The target is the metal-sulfur cluster biosynthetic enzyme from Leptospira.

Target sequence: MDLFNPKERQIYEELKHVIEPKIKMSVIDLGLVYNIKVEKYSAKIEITLPSLASPFGEYLQEEIRNRILLISGIKIVQTQVVWFPRWNFDLMAGENSKNKLGIYY

Starting antibody Fv, numbered sequentially along each chain: VH: QVQLVESGGGLVQPGGSLRLSCAASGLTLRRYAMNWVRQAPGKGLEWVSVILLDDETYYADSVKGRFTISRHNSKNTLYLEMNSLRPEDTAVYYCARNARVKLRVLDVWGQGTTVTVSS VL: DIQLTQSPSSLSASVGDRVTITCQASQDIDDDLNWYQQKPGKAPKLLIYDATNLVTGVPSRFSASGSGTDFTFTISSLQPEDIATYYCQHAYFTGGYYVTFGGGTKVEIK

Computed backbone of the complex, before any changes:
């Protein structure tokens, strides 16, 4: 079931290009994106990070904002790092990501 | 086609135990947070429990300490172990999936299995 | 704890009537409210998410609005197949993950 309105779907596709710098995989493939909401011209994106020690939170938020602001009809982008529920690579990453890293089929 | 199918319901005496199963097909259950939601006869929906992606679990106060949610990823099956059952636990029990990028939404539901707790 | 209060608990209307159901949250929940339809003897089905967004394939006679604490769900022209109980739902992260439902609104045809 696709629970995205058209703009949310467009954001989801753009976020496939936002790469977590240490793991070298997209935030979508890693399952780091917890929420995408669009109302009118405002977008809210919730992400998590692979660990509390990750230095890339600001970078990822800036990269998300910069990409999403290029989408026609989006004027405001809010990003937020959230820590709950806790991320787990084995449980949240997409099957393509696991195959790419050679981790279980 | 994504599908959730509950089983394991039945008649049980107060103080008894029962284990419900929810078999998933067309989806990899470990990639989703999963819930149990129940509905007593003629009553509204009542959330019971969740197992999150990191296997942390949470429970409604009414079942805390008596019920245990779990899953078996290789069997693609969610479980609810119910102990110390009471007449007020009588309900249809649904399993329900959280949407992946809309974690507050329950987007796929099973058809339910009936639990009756009666002498 | 967040509570959802639905009104009315039941209603009867004629085919073609406009039906309005309200849901009130005990505190500001922004737009994090969803609406479900449960037909007799069936499982609940998601109709509307994030207060206003219609799920793909749901008939356009269904709509919803609101934010903060006050939410409405509307059927613009009631059809016989809309006989169901409707529920609002919220989920929140406060020392864990918790889900709450409104008490439901049973919709019947006169």
């Amino acid at each position: 079931m696709d629970l995205f309105n058209p703009k949310e779907r467009q954001i989801y596709e753009e976020l496939k290009h936002v790469i977590e710098p240490k793991i070298k995989m997209s935030v979508i493939d890693l399952g780091l994106v917890y929420n995408i909401k669009v109302e009118k011209y405002s977008a809210k994106i919730e992400i998590t990070l692979p660990s509390l020690a990750s230095p890339f939170g600001e970078y990822l938020q800036e990269e998300i904002r910069n990409r999403i602001l290029l989408i026609s009809g989006i004027k405001i982008v809010q990003t937020q790092v959230v820590w709950f529920p806790r991320w787990n690579f084995d449980l949240m990453a997409g099957e393509n990501s696991k195959n790419k890293l050679g981790i279980y089929y | 086609q994504v599908q959730l199918v509950e089983s394991g319901g039945g008649l049980v005496q107060p103080g008894g135990s029962l284990r419900l199963s929810c078999a998933a097909s067309g989806l990899t259950l470990r990639r989703y947070a999963m819930n149990w939601v129940r509905q007593a006869p003629g009553k509204g929906l009542e959330w019971v429990s969740v197992i999150l992606l990191d296997d942390e679990t949470y429970y409604a106060d009414s079942v805390k300490g008596r019920f245990t949610i779990s899953r078996h990823n290789s069997k693609n099956t969610l479980y609810l172990e119910m102990n110390s059952l009471r007449p007020e636990d009588t309900a249809v029990y649904y399993c329900a999936r959280n949407a992946r990028v809309k974690l507050r939404v329950l987007d796929v539901w099973g058809q339910g299995t009936t639990v009756t707790v009666s002498s | 704890d967040i509570q959802l209060t639905q009104s009315p608990s039941s209603l009867s209307a004629s085919v073609g009537d406009r039906v309005t159901i309200t849901c009130q949250a005990s505190q500001d929940i922004d737009d994090d409210l969803n609406w479900y339809q449960q037909k007799p003897g069936k499982a609940p089905k998601l109709l509307i998410y994030d207060a206003t967004n219609l799920v793909t394939g749901v008939p356009s006679r269904f709509s919803a609005s609101g934010s903060g604490t006050d939410f409405t769900f509307t059927i613009s022209s009631l059809q016989p197949e809309d006989i169901a109980t409707y529920y609002c739902q919220h989920a929140y992260f406060t020392g864990g993950y918790y889900v709450t439902f409104g008490g439901g609104t049973k919709v019947e045809i006169k």

All structures and binding effects described here were inferred by computation, and none was observed experimentally.

The first mutant, heavy-chain Ala99 to Ser, produced weaker predicted binding than the starting design, which served as the template. The replacement added a hydroxyl in CDR-H3, but neither antibody could be placed reliably on the target, so no contact could be blamed.

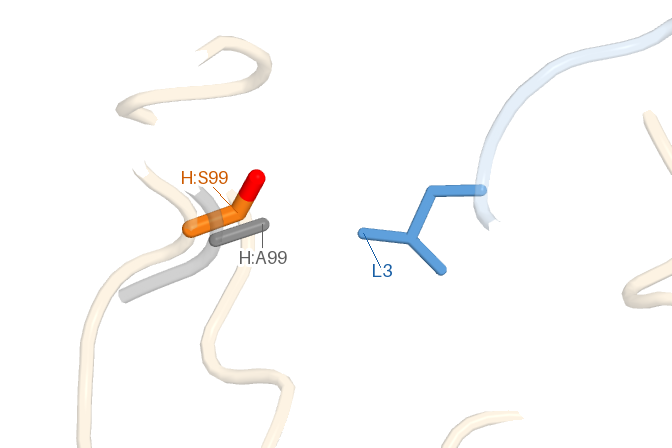
Heavy-chain Ala99 to Ser with target Leu3; in close-ups the old side chain is gray, the new one orange and target residues blue. Each close-up shows one of several predicted models, with close polar atoms joined by dashes; the discussion ignores those that don't recur across predictions.

Against the template, heavy-chain Val105 to Trp likely lost on predicted binding. A large indole took the place of a small branched side chain in CDR-H3, and the docking remained too uncertain to show what it met.

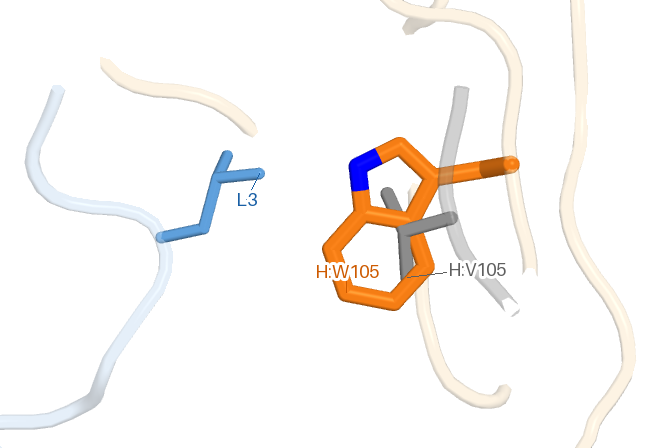
Heavy-chain Val105 to Trp, with target Leu3.

With heavy-chain Lys102 to Tyr, the modelled complex weakened. This CDR-H3 replacement traded a flexible, positive side chain for a neutral ring, though without a dependable pose the cause stayed open.

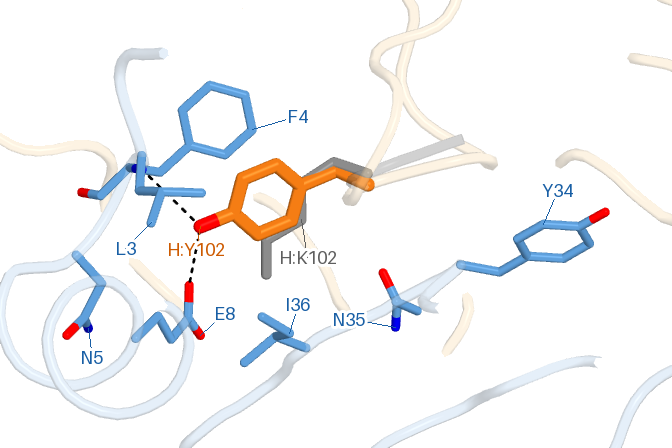
Heavy-chain Lys102 to Tyr, with target residues including Phe4, Glu8 and Ile36.

For heavy-chain Leu103 to Phe, the computed effect on binding was roughly neutral. This CDR-H3 position stayed hydrophobic and the placement stayed uncertain, so the template was kept.

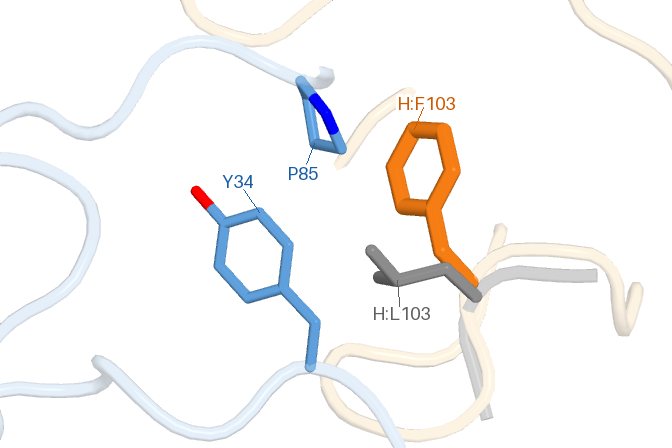
Heavy-chain Leu103 to Phe, with target Tyr34 and Pro85.

Heavy-chain Ala99 to Ile sent predicted binding downward. Both a polar and a bulkier hydrophobic residue had now fared worse than alanine, perhaps because the loop needed a small nonpolar residue here, but there were no trustworthy contacts to check.

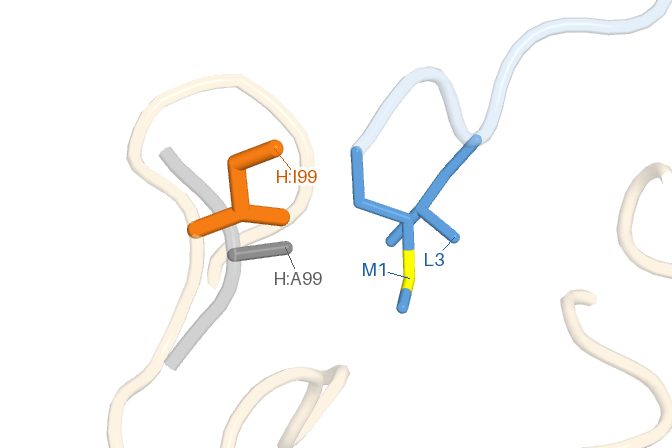
Heavy-chain Ala99 to Ile, with target Met1 and Leu3.

What heavy-chain Lys102 to Trp produced was weaker predicted binding. Again no binding mode emerged clearly. Like tyrosine, tryptophan removed the charge and added a rigid ring, and either change could have mattered.

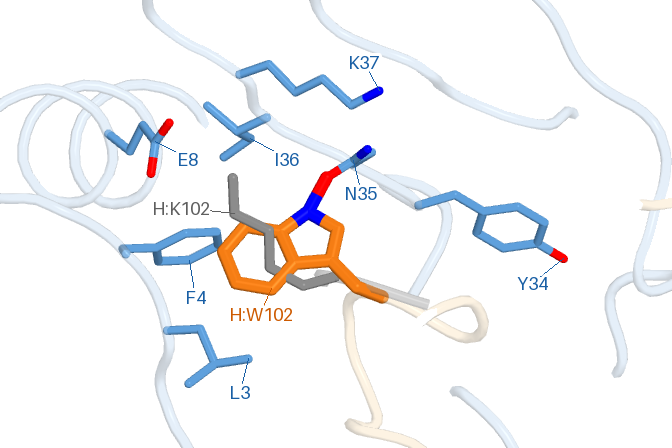
Heavy-chain Lys102 to Trp, with target residues including Phe4, Glu8 and Lys37.

Compared with the template, heavy-chain Leu103 to Ser was predicted to lose on binding. The pose was still unresolved, but since phenylalanine had been tolerated, the position seemed to prefer a large hydrophobic side chain.

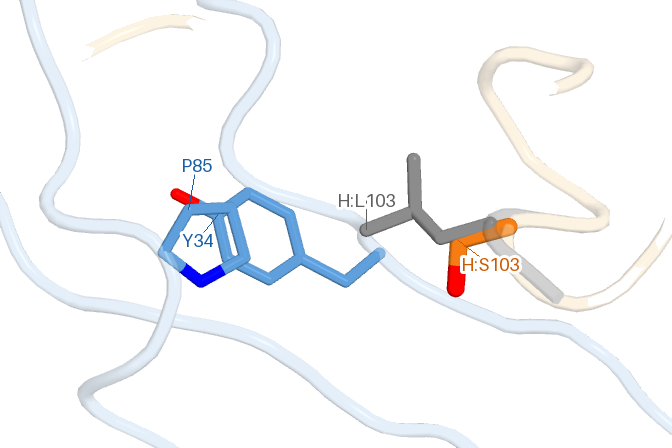
Heavy-chain Leu103 to Ser, with target Tyr34 and Pro85.

Owing to light-chain Phe93 to Met, the modelled complex strengthened. The antibody now had a credible pose, in which the new CDR-L3 methionine lay against target Phe84. A flexible thioether side chain can mold itself to an aromatic face, and may have fitted where a rigid ring did not. This mutant became the template.

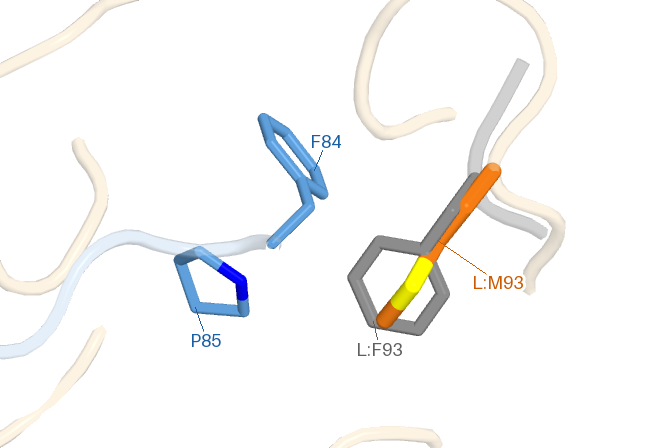
Light-chain Phe93 to Met, with target Phe84 and Pro85.

The computed verdict on light-chain Tyr49 to Leu was favorable. This framework tyrosine had hydrogen-bonded to the backbone of target Leu3, Phe4 and Asn5 and packed against Leu3 and Phe4, whereas leucine only grazed Leu3.

Elsewhere, light-chain Asn53 gained a hydrogen bond to target Glu8, while heavy-chain Leu53 packed against target Met92 and heavy-chain Arg100 hydrogen-bonded to its backbone. Heavy-chain Arg30 lost its salt bridge to target Asp90, and heavy-chain Leu52 and Leu53 came away from target Pro85. The local contacts did not explain the gain, but the smaller residue may have let the whole antibody settle differently. The replacement was carried forward.

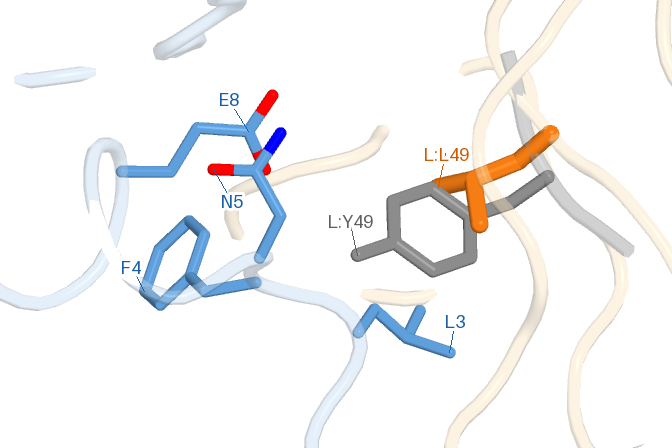
Light-chain Tyr49 to Leu, with target Leu3, Phe4, Asn5 and Glu8.

Heavy-chain Lys102 to Tyr, made again on this template, drove predicted binding sharply downward. The lysine had packed against target Leu3 and Phe4, formed a salt bridge with Glu8 and hydrogen-bonded to the backbone of Ile36. With tyrosine, the antibody no longer docked reliably. Lysine offers a greasy stem and a charged tip, and the lack of that combination could explain the poor showing of both tyrosine and tryptophan.

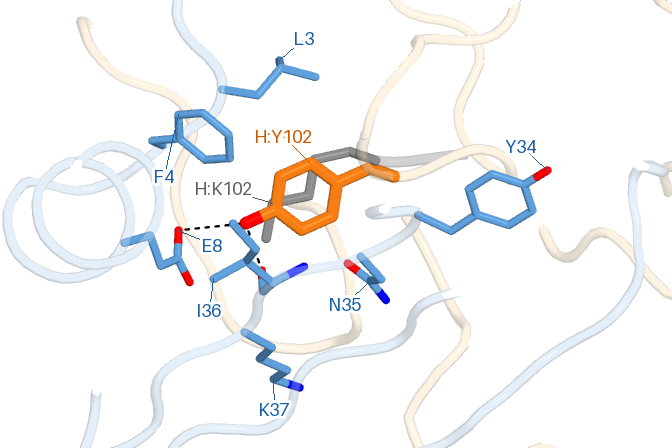
Heavy-chain Lys102 to Tyr, with target residues including Leu3, Phe4, Glu8 and Ile36.

Light-chain Asp50 to Lys produced much weaker predicted binding. The CDR-L2 aspartate had rested against target Lys37 while lying near the like charge of target Glu8. Reversing the charge might have relieved that repulsion, yet the pose became uncertain. Plausibly the longer, positive side chain crowded or repelled Lys37, a reminder to consider all the neighbors of a charge.

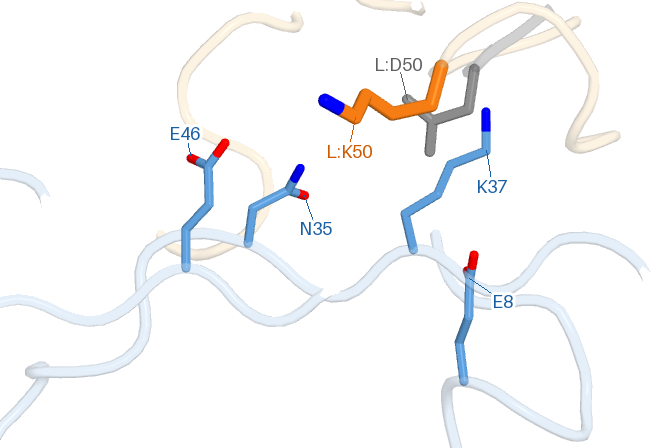
Light-chain Asp50 to Lys, with target Glu8, Asn35, Lys37 and Glu46.

Against the template, heavy-chain Ala33 to Leu won on predicted binding by a wide margin. The CDR-H1 alanine had made no consistent contact, whereas leucine reached target Pro85, probably filling a gap beside its nonpolar ring. Light-chain Thr56 also gained a hydrogen bond to the backbone of target Asp2. Heavy-chain Arg30 and Arg31 no longer lay near the like charge of target Lys98, which may have helped, although Arg31 lost a hydrogen bond to the backbone of target Ala93. This mutant became the template.

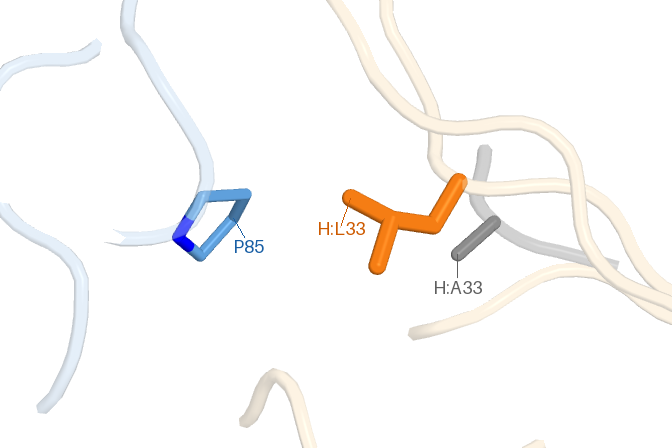
Heavy-chain Ala33 to Leu, with target Pro85.

With light-chain Asp50 to Trp, the modelled complex weakened greatly. The aspartate had still been lying against target Lys37 and near Glu8, and the tryptophan mutant had no dependable pose. Lysine and tryptophan are both larger than aspartate and both lack its negative charge, so a short acidic residue seemed to suit this spot, though size and charge could not be separated.

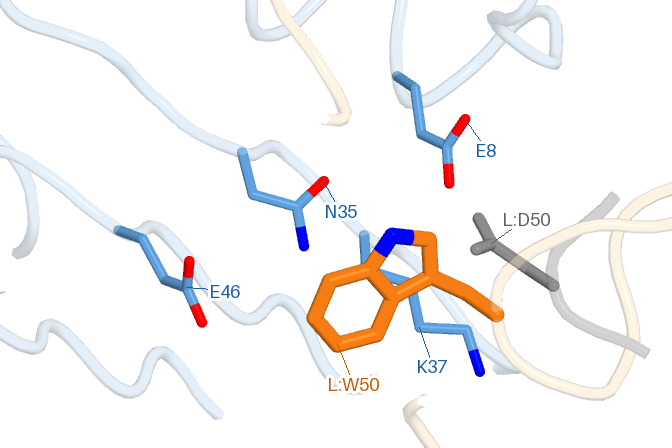
Light-chain Asp50 to Trp, with target Glu8, Asn35, Lys37 and Glu46.

The computed effect of heavy-chain Glu56 to Met on binding was strongly unfavorable. The CDR-H2 glutamate had only brushed target Phe84, and methionine made no lasting contact. So small a change in contacts did not account for so large a drop, though the lost negative charge may have mattered with target Arg86 in the same loop as Phe84.

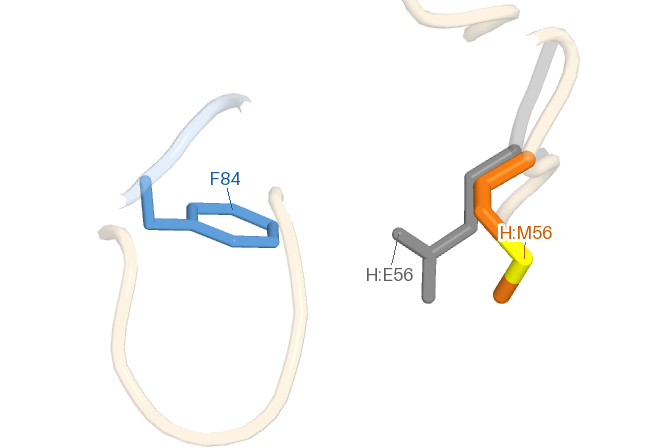
Heavy-chain Glu56 to Met, with target Phe84.

Heavy-chain Leu103 to Val took predicted binding steeply downward. Leucine had packed against both target Tyr34 and Pro85. The shorter valine kept Tyr34, making a backbone-to-backbone hydrogen bond with it too, but no longer reached Pro85.

Heavy-chain Glu56 gained a salt bridge to target Arg86, light-chain Asp30 gained one to target Lys44, and heavy-chain Lys102 hydrogen-bonded to target Asn35. Light-chain Asp31 and Asp50 escaped the like charges of target Glu39 and Glu8, respectively, while light-chain Asp32 lost its salt bridge to target Lys37. The polar gains evidently did not compensate. Taken with the serine and phenylalanine mutants, this suggested that the position needed hydrophobic reach.

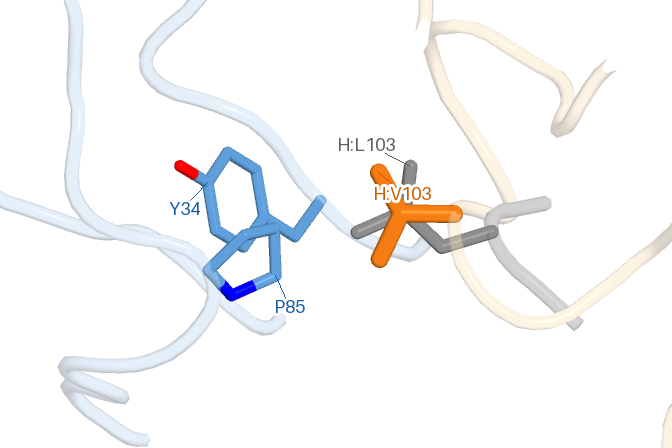
Heavy-chain Leu103 to Val, with target Tyr34 and Pro85.

What heavy-chain Leu53 to Tyr produced was tighter predicted binding. The CDR-H2 leucine had made only glancing contact with target Tyr34, Pro85, Arg86, Asn88 and Leu91. Tyrosine packed against Tyr34, Pro85 and Leu91, its broad ring apparently spanning a patch that leucine had covered loosely. Heavy-chain Arg31 gained a hydrogen bond to the backbone of target Asp90, and heavy-chain Arg100 packed against target Leu91 and hydrogen-bonded to its backbone. The replacement was kept.

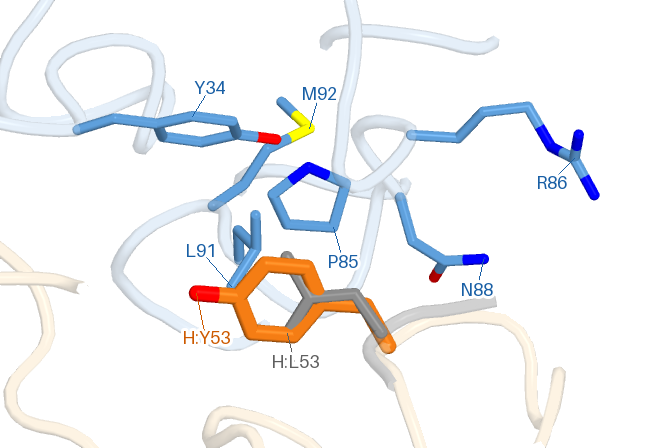
Heavy-chain Leu53 to Tyr, with target residues including Tyr34, Pro85 and Leu91.

That mutant was the best design overall, combining light-chain Phe93 to Met and Tyr49 to Leu with heavy-chain Ala33 to Leu and Leu53 to Tyr. It had a confidently modelled interface and far better predicted binding than the starting design.

Final sequence: VH: QVQLVESGGGLVQPGGSLRLSCAASGLTLRRYLMNWVRQAPGKGLEWVSVILYDDETYYADSVKGRFTISRHNSKNTLYLEMNSLRPEDTAVYYCARNARVKLRVLDVWGQGTTVTVSS VL: DIQLTQSPSSLSASVGDRVTITCQASQDIDDDLNWYQQKPGKAPKLLILDATNLVTGVPSRFSASGSGTDFTFTISSLQPEDIATYYCQHAYMTGGYYVTFGGGTKVEIK

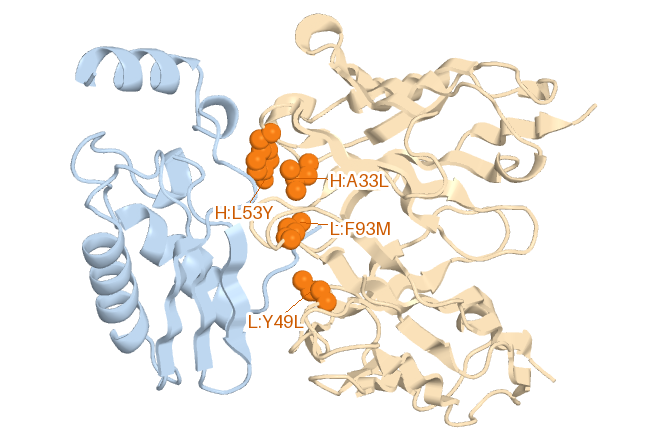
The final complex, with the target pale blue, the antibody pale orange and side chains that differ from the start as orange spheres.

The predictions favored a binder that covered the target's hydrophobic patch of Tyr34, Phe84, Pro85 and Leu91. That meant leucine at heavy-chain positions 33 and 103, tyrosine at heavy-chain 53, and methionine at light-chain 93, which shared target Phe84 with light-chain Tyr97 and heavy-chain Leu52 and Tyr58. In CDR-H3, heavy-chain Val101 and Leu103 made backbone hydrogen bonds with the target strand at Ile36 and Tyr34, and heavy-chain Lys102 supplied a long, positive side chain for target Leu3, Phe4 and Glu8.

Complementary charges surrounded this core in the final model, most of them untested by replacement. Heavy-chain Asp54 and Glu56 paired with target Arg86, heavy-chain Arg30 with target Asp90, and heavy-chain Arg104 with target Glu46. Light-chain Asp31 and Asp32 paired with target Lys37, and light-chain Asp30 with target Lys44.

On the heavy chain, the predictions argued against aromatic residues at 102, short ones at 103, methionine in place of Glu56 and, less securely, enlarging Ala99 or Val105. On the light chain, they favored leucine over tyrosine at 49 and keeping Asp50 rather than a larger, non-acidic residue, despite its closeness to target Glu8.